Designing a minibinder against a Pooideae BTB domain-containing protein

A methionine, with a long, flexible, greasy side chain, sits just beyond the last helix of the target, a BTB domain-containing protein from the grass subfamily Pooideae. That tail and the helices before it form the site for an 87-residue minibinder.

Target sequence: MSSSGAHQAGGQSSRSASPITADWSSGHLHLKIHGYSGTTNLPTGQFSSDYFSLGGHRWRVDYYPNGVRADVADYISLCLVLAQDAPPPVKVQCELSLVSESGEEHVVPPVAWAWVDTFFSPYGRLCCSRRAVLEASKHLGPDGSLTIRCDVIKKFAPEEIAAFVPVHPSDLARNLGELLETGKGADVVFEVGGKTFAAHRCVLAALSSVFAAELFGPMKESNTAPGVVRIPDMDPEVFKALLHFAYTGSLPEIPKERESMAFQHLLVAADRYKMERLKLICEQKLCEHIDRDTVASIFAVAGQHHCAGLKKACFRFVDCPENLVALLGSDSFKHLIRSCPDLVSELVELVAKAMKP

Starting binder sequence: MMTLEERLEKALRFLAEFRIFRKEFRESLKGRIQFLRTPGTRKFVVDFGGDEEVLESLRKLLKKFNLEFYQDDDGNIFFIFPFYEDD

Computed backbone of the complex, before any changes:
């Protein structure tokens, strides 16, 4: 039926006999195509209106009585084209419609196009209608003309709107971090390594299925009145970082000299509470800390906590022969072999396979 | 009798040093190392045209790890690393 789409407009076509005139007498732009039947009898053709001003810009309409290509020759086509002198992009609300004969205002016109579009010269917006549908309608005037109403209204482009009303980045993380820091509305207290941390059960349950089960499951934790939960075997600074992440989605700054051990402990804590994103952040950060002094301990953590990516990074590091020799000469290697023999067996197989020609 | 840990450590340490050996003598060893597939073992064959420096270095490495080896009349060294499991 009718359709519209982007089209690369050519230059203004031959002007030896343009049948298109503009009429403003109704308060709207009407483009009248004179002698419509005669235009459809031409083997090929494009007719262009004069330029006209609408929506703060200059436009023309190109008329294709037999379509823009041979495969749409049974269509008439109209192309709304932005004049070259407008700086792109130009965003407008457009409507092109056939003006019906008097007395047929209740039927939705079979040929009408309404859209919001962004124009770049020389590209235009192509609107198509089957010729048979148009000719079966009552849109031809008594003089054999076809009249097109054209409306163009300026719309602001997204970048213009952003300049008028800049929206700052989300402050949700900052606001939730303040909630944790003030403890306002806290409904649970954790005791970790002799320190206490006030928190919000719903936030923790949203981030961790382990916390959800422990805080909202069978009445055991709710019966630790007045809502104190003891966390064994964790450094209070690790738990503090875990809480900070739960509320803000980020980690507090950790001194560089302590990063490797801190992220190893935090990875273990993240795994314990099934906080997958935090675990992956720790894995990624630990990849930065792989060196000859750390690779044995990082490797052990990766094997023990099923860190596939971190384990792959450790294998890649010891793929260098000198790094492998350094690992083997370390005191940490004896601990690794004792605690993770399956991992070391996997390393033997990987190194042996790499020696094949 | 060696424990699993001792066997893994010996295997890995040998492989690490053998990789260094191959890197140091890469030009002399180009295309001269072959693997023979046997169930439960992997044989390494190093075939040289009589470069005595390379051969002596390899013999020292094999003796360091107490690995038996055979050297034929053409100077080829054959040794087995039986800890490596078959594909």
């Amino acid at each position: 039926m009718s359709s519209s789409g982007a089209h690369q407009a050519g230059g203004q076509s031959s002007r030896s006999a343009s049948p298109i005139t503009a009429d403003w007498s109704s308060g709207h732009l009407h483009l009248k195509i004179h002698g419509y039947s005669g235009t459809t009898n031409l083997p090929t053709g494009q007719f262009s209106s004069d330029y006209f001003s609408l929506g703060g810009h200059r436009w023309r309409v190109d008329y294709y009585p037999n379509g823009v290509r041979a495969d749409v020759a049974d269509y008439i086509s109209l192309c709304l084209v932005l004049a070259q002198d407008a700086p792109p992009p130009v965003k407008v609300q457009c409507e092109l419609s056939l003006v019906s004969e008097s007395g047929e205002e209740h039927v939705v016109p079979p040929v009408a196009w309404a859209w919001v579009d962004t124009f770049f010269s020389p590209y235009g917006r192509l609107c198509c209608s089957r010729r048979a549908v148009l000719e079966a309608s009552k849109h031809l005037g008594p003089d054999g003309s076809l009249t097109i109403r054209c409306d163009v209204i300026k719309k602001f482009a997204p970048e213009e709107i952003a300049a008028f009303v800049p929206v700052h980045p989300s402050d949700l993380a900052r606001n939730l971090g303040e909630l944790l820091e003030t403890g306002k509305g806290a409904d649970v207290v954790f005791e970790v390594g002799g320190k206490t941390f006030a928190a919000h059960r719903c936030v923790l349950a949203a981030l961790s299925s382990v916390f959800a089960a422990e805080l909202f499951g069978p009445m055991k934790e709710s019966n630790t009145a007045p809502g104190v939960v003891r966390i064994p075997d964790m450094d209070p600074e690790v738990f503090k970082a875990l809480l900070h992440f739960a509320y803000t989605g980020s980690l507090p700054e950790i001194p560089k000299e302590r990063e490797s051990m801190a992220f190893q402990h935090l990875l273990v804590a993240a795994d314990r509470y099934k906080m997958e994103r935090l675990k992956l952040i720790c894995e990624q950060k630990l990849c930065e800390h792989i060196d000859r002094d750390t690779v044995a301990s990082i490797f052990a953590v990766a094997g023990q906590h099923h860190c596939a990516g971190l384990k792959k990074a450790c294998f890649r590091f010891v793929d260098c022969p000198e790094n492998l020799v350094a690992l083997l000469g370390s005191d940490s290697f004896k601990h690794l072999i004792r605690s993770c023999p399956d991992l070391v067996s996997e390393l033997v197989e990987l190194v042996a396979k790499a020696m094949k020609p | 009798m060696m424990t699993l840990e001792e066997r893994l450590e010996k295997a890995l340490r040998f492989l690490a040093e053998f990789r260094i050996f191959r890197k140091e003598f890469r030009e002399s060893l180009k295309g001269r190392i072959q693997f023979l597939r046997t169930p439960g073992t992997r044989k390494f064959v190093v075939d040289f045209g009589g470069d005595e420096e390379v051969l002596e270095s390899l013999r020292k490495l094999l003796k360091k790890f107490n690995l038996e080896f055979y050297q034929d009349d053409d100077g080829n060294i054959f040794f087995i690393f039986p800890f490596y499991e078959d594909d």

Every structure and outcome here is predicted by computation, and none is measured. Each step makes a substitution in the current lead, the best design so far, and is compared with it.

Q: E5, in the binder's first helix, rests against the target's R338. What's the likely effect of E5→N?

A: Likely a loss in binding, so the starting design stays the current lead. The variant has no reliable modelled placement on the target. Asparagine is shorter and uncharged, and may give up both reach and an attraction to the positive arginine.

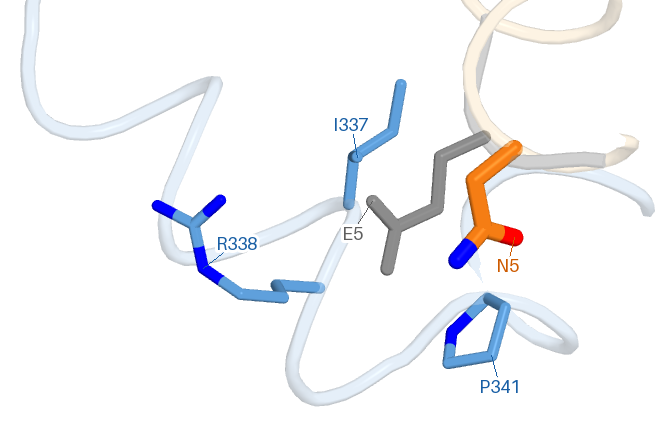
E5→N near target I337, R338 and P341, with the old side chain in gray, the new one in orange and target residues in blue. Throughout, dashed lines are the polar contacts of just the one model drawn; the description keeps to bonds found in a majority of the models.

Q: In the same helix, binder E9 lies against the target's F333. Would the E9→G variant be a stronger or a weaker candidate?

A: Weaker, the prediction suggests, and it is dropped. No dependable bound arrangement emerges. Glycine has no side chain to cover the aromatic ring, and its flexibility may also loosen the helix.

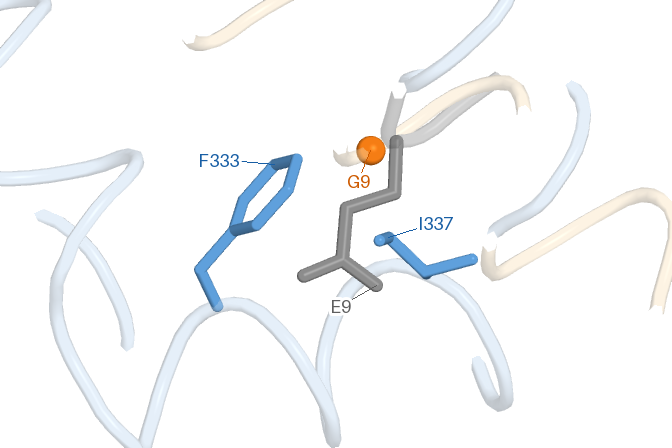
E9→G near target F333 and I337.

Q: Back at binder E5, which leans on target R338, is E5→L worth synthesizing if my goal is tighter binding?

A: No, it is predicted to bind worse, and E5 stays. The model cannot place this variant with confidence. Leucine suits helices and packs well, but like asparagine it is neutral, which suggests that glutamate's charge matters beside R338, although no salt bridge is modelled there.

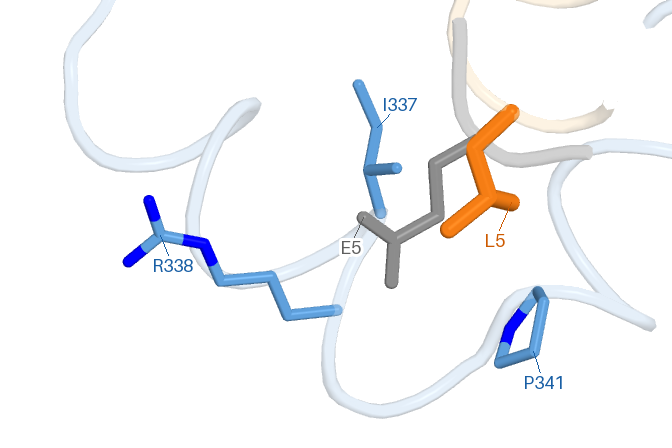
E5→L near target I337, R338 and P341.

Q: Binder L12 reaches from the first helix into target L324, L328, F333, L347 and V348. Is L12→Q expected to be enhancing, neutral or detrimental for affinity?

A: Detrimental, by prediction, so the current lead is unchanged. How the variant would sit is uncertain. This patch is entirely hydrophobic, and a glutamine buried in it would probably shed water without finding hydrogen-bond partners.

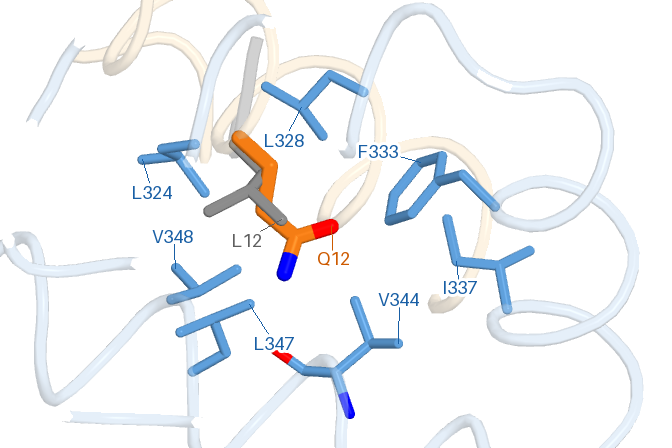
L12→Q among target L324, L328, F333, L347 and V348.

Q: Further along that helix, binder R19 forms a salt bridge with target D319, hydrogen-bonds to its backbone, and touches P321, V351 and M355. What's the likely effect of R19→P?

A: Likely a loss in binding, and it is set aside. No convincing complex is predicted. Proline removes the positive charge and lacks the backbone NH that a helix needs, so it may cost both the salt bridge and the helix's shape.

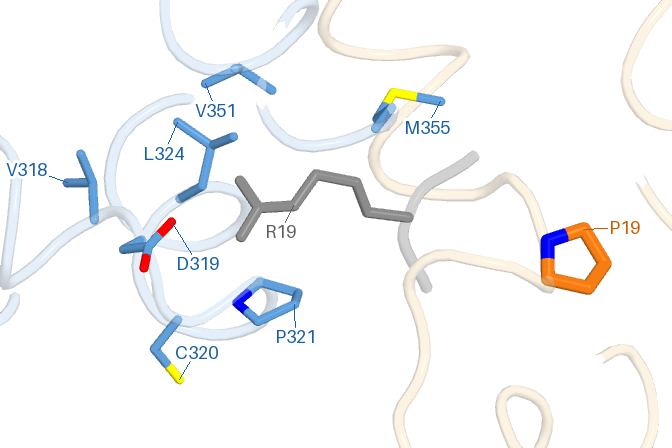
R19→P near target D319, P321, V351 and M355.

Q: Binder L8, in the first helix, sits against target S345. Would L8→E make a stronger or a weaker candidate?

A: Weaker, in the model, so L8 remains. The variant finds no trustworthy position. Target I337, P341 and V344 lie nearby, and such nonpolar surroundings are probably a poor home for a negative charge.

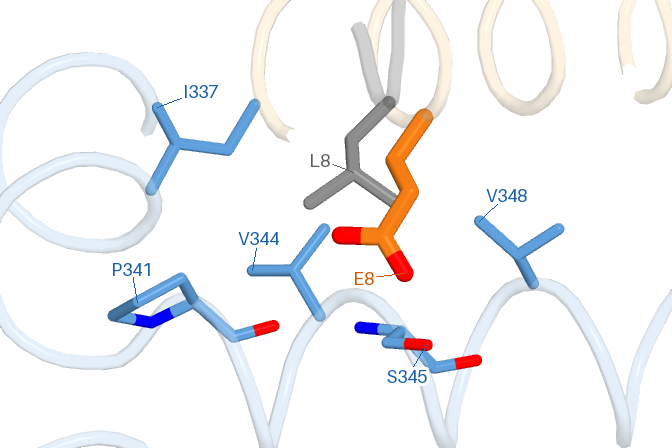
L8→E near target I337, P341, V344 and S345.

Q: Binder L4, near the start of the first helix, has no consistent contact with the target. Is L4→R worth synthesizing for tighter binding?

A: Yes, likely worth it: predicted binding improves, and this variant becomes the current lead. R4 forms a salt bridge with target D342. The long, positive side chain apparently reaches an acid at the edge of the site that leucine cannot use.

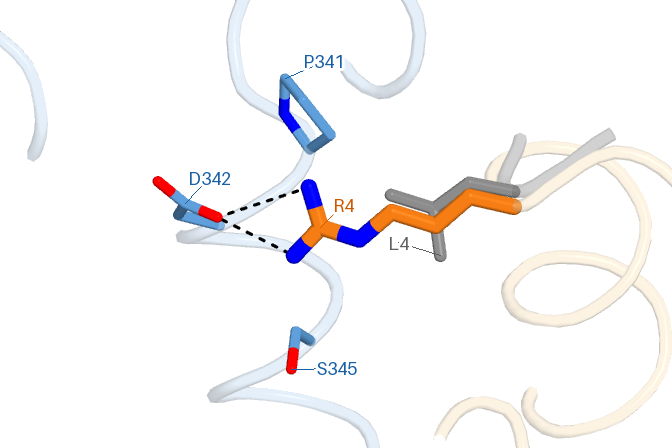
L4→R near target P341, D342 and S345.

Q: With R4 in place, binder L8 touches target P341 as well as S345. How would you classify the effect of L8→Q on affinity?

A: Strongly detrimental, as computed, and the current lead keeps L8. The variant's placement is unresolved. Glutamine is uncharged, so charge alone seems not to explain the glutamate result. Both substitutions put a polar group where a hydrophobic one appears to be needed.

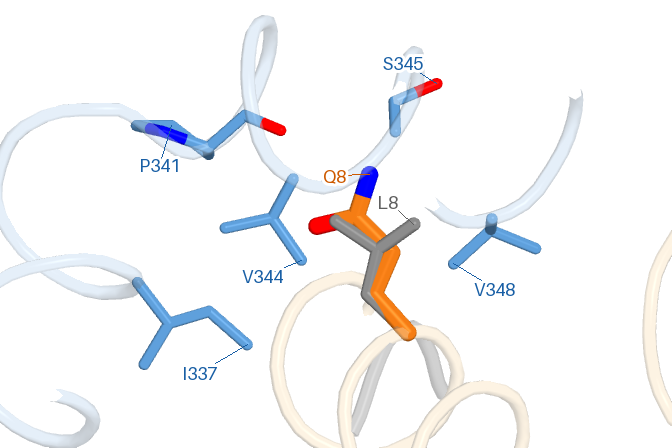
L8→Q near target I337, P341, V344 and S345.

Q: Late in the first helix, binder R22 lies against target M355 and hydrogen-bonds to its backbone. What's the likely effect of R22→V?

A: Likely a gain in binding, and V22 joins R4 in the current lead. The hydrogen bond goes, but valine still touches M355. In the binder's first strand, F35 now meets target K353, while R37 comes near that same lysine, a pairing of like charges. A compact nonpolar residue may suit the methionine and let the target's tail settle closer.

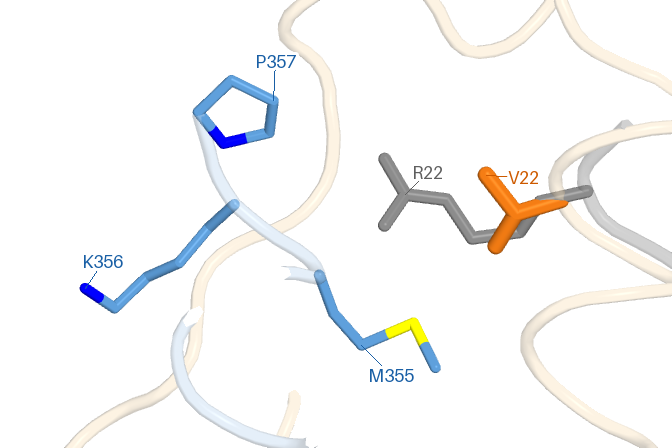
R22→V near target M355, K356 and P357.

Q: Binder R42, in the second strand, only grazes target E349. Would R42→K be a stronger or a weaker candidate?

A: Weaker, according to the prediction, so R42 is kept. Yet K42 makes a salt bridge with E349, and binder R19 gains a hydrogen bond to the backbone of target C320. These favorable-looking contacts do not explain the result.

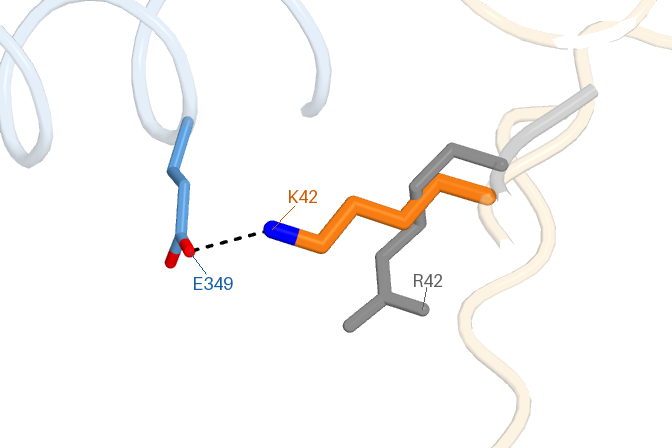
R42→K near target E349.

Q: Binder L12 still nestles among target L324, L328, F333, L347 and V348. Is L12→R worth making if I want tighter binding?

A: No, it is predicted to bind far worse, and it is discarded. The model offers no credible docking. Arginine would push a bulky, charged group into an oily pocket. Together with the glutamine result, this suggests that the pocket tolerates polar side chains poorly.

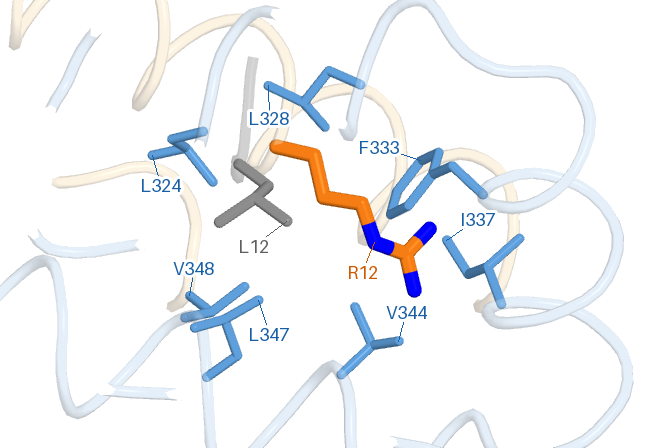
L12→R among target L324, L328, F333, L347 and V348.

Q: Binder R19 now hydrogen-bonds to the backbone of target V318 and D319, forms a salt bridge with D319, and touches P321 and M355. Is R19→K enhancing, neutral or detrimental for predicted affinity?

A: Enhancing, in the model, and K19 enters the current lead alongside R4 and V22. Lysine loses the backbone hydrogen bonds but keeps the salt bridge and the packing. Binder E5 gains contact with target I337, and binder I20 with target P321. Unlike proline, lysine preserves the charge and suits a helix, and its slimmer tip may let that helix seat better.

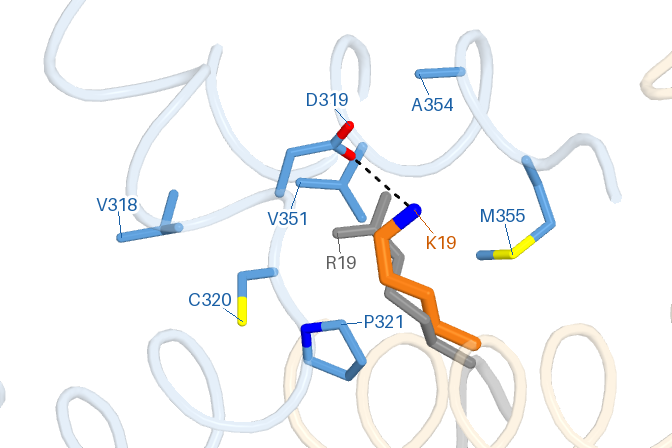
R19→K near target V318, D319, P321 and M355.

Q: Binder V46, in the second strand, makes no lasting contact with the target. What's the likely effect of V46→Y?

A: Likely a large loss in binding, so V46 stays. Tyrosine gains no steady contact, and elsewhere binder V22, R26 and F35 lose their hold on target M355, P357 and K353, respectively. The bulky ring may crowd the binder's interior and shift the surface that cradles the target's tail.

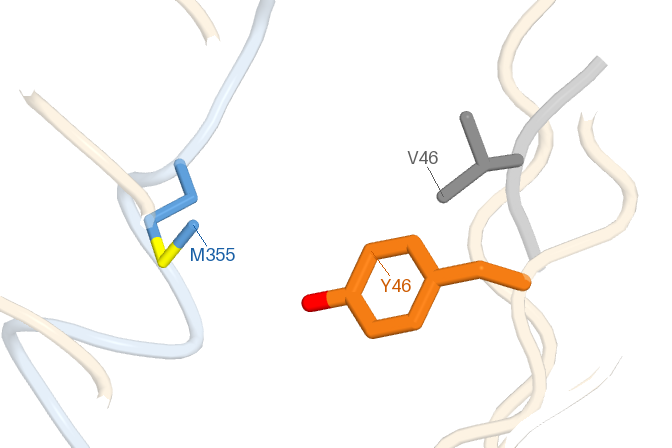
V46→Y near target M355.

Q: Binder F48, in a loop, also lacks any regular contact with the target. Would F48→Y be a stronger or a weaker candidate?

A: Neither; predicted binding seems equivalent, and the current lead keeps F48. Y48 also stays off the target, though binder F81 loses contact with target A352. An added hydroxyl away from the interface probably matters little.

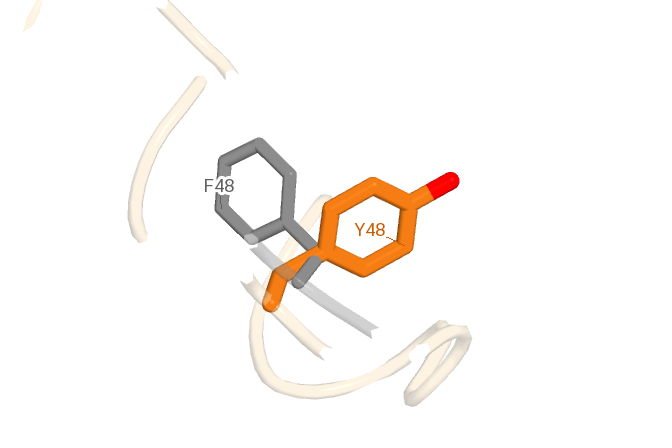
F48→Y, with no target residue close enough to be drawn.

The best design overall carries L4→R + R19→K + R22→V. It is predicted to bind far better than the start, with a confidently modelled interface.

Final binder sequence: MMTREERLEKALRFLAEFKIFVKEFRESLKGRIQFLRTPGTRKFVVDFGGDEEVLESLRKLLKKFNLEFYQDDDGNIFFIFPFYEDD

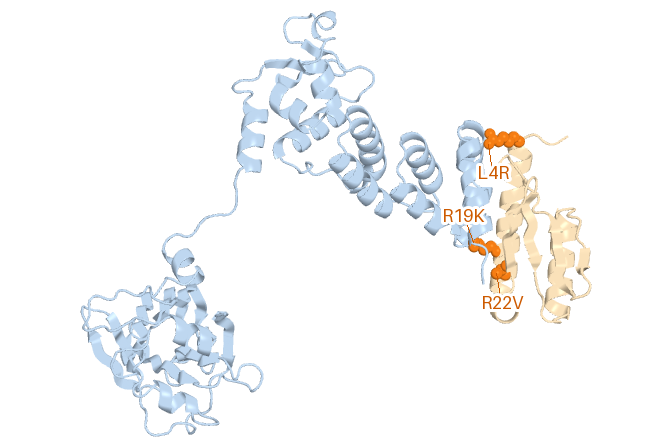
The final complex, with the target in pale blue, the binder in pale orange and side chains that differ from the start as orange spheres.

The predictions favor a binder helix with a hydrophobic face: L8 against target I337, P341, V344 and S345, and L12 in the pocket of L328, F333, L347 and V348. Toward the tail, they favor a small nonpolar residue at binder position 22, beside target M355 and P357. Binder L15, F18 and F44 also surround M355, though no step tests them.

Around this core, they favor binder R4 for target D342, K19 for D319 and R42 for E349, with glutamates kept at binder positions 5 and 9, against target R338 and F333. They disfavor polar or charged residues at binder positions 8 and 12, glycine at 9, proline at 19, lysine at 42 and a bulky ring at 46.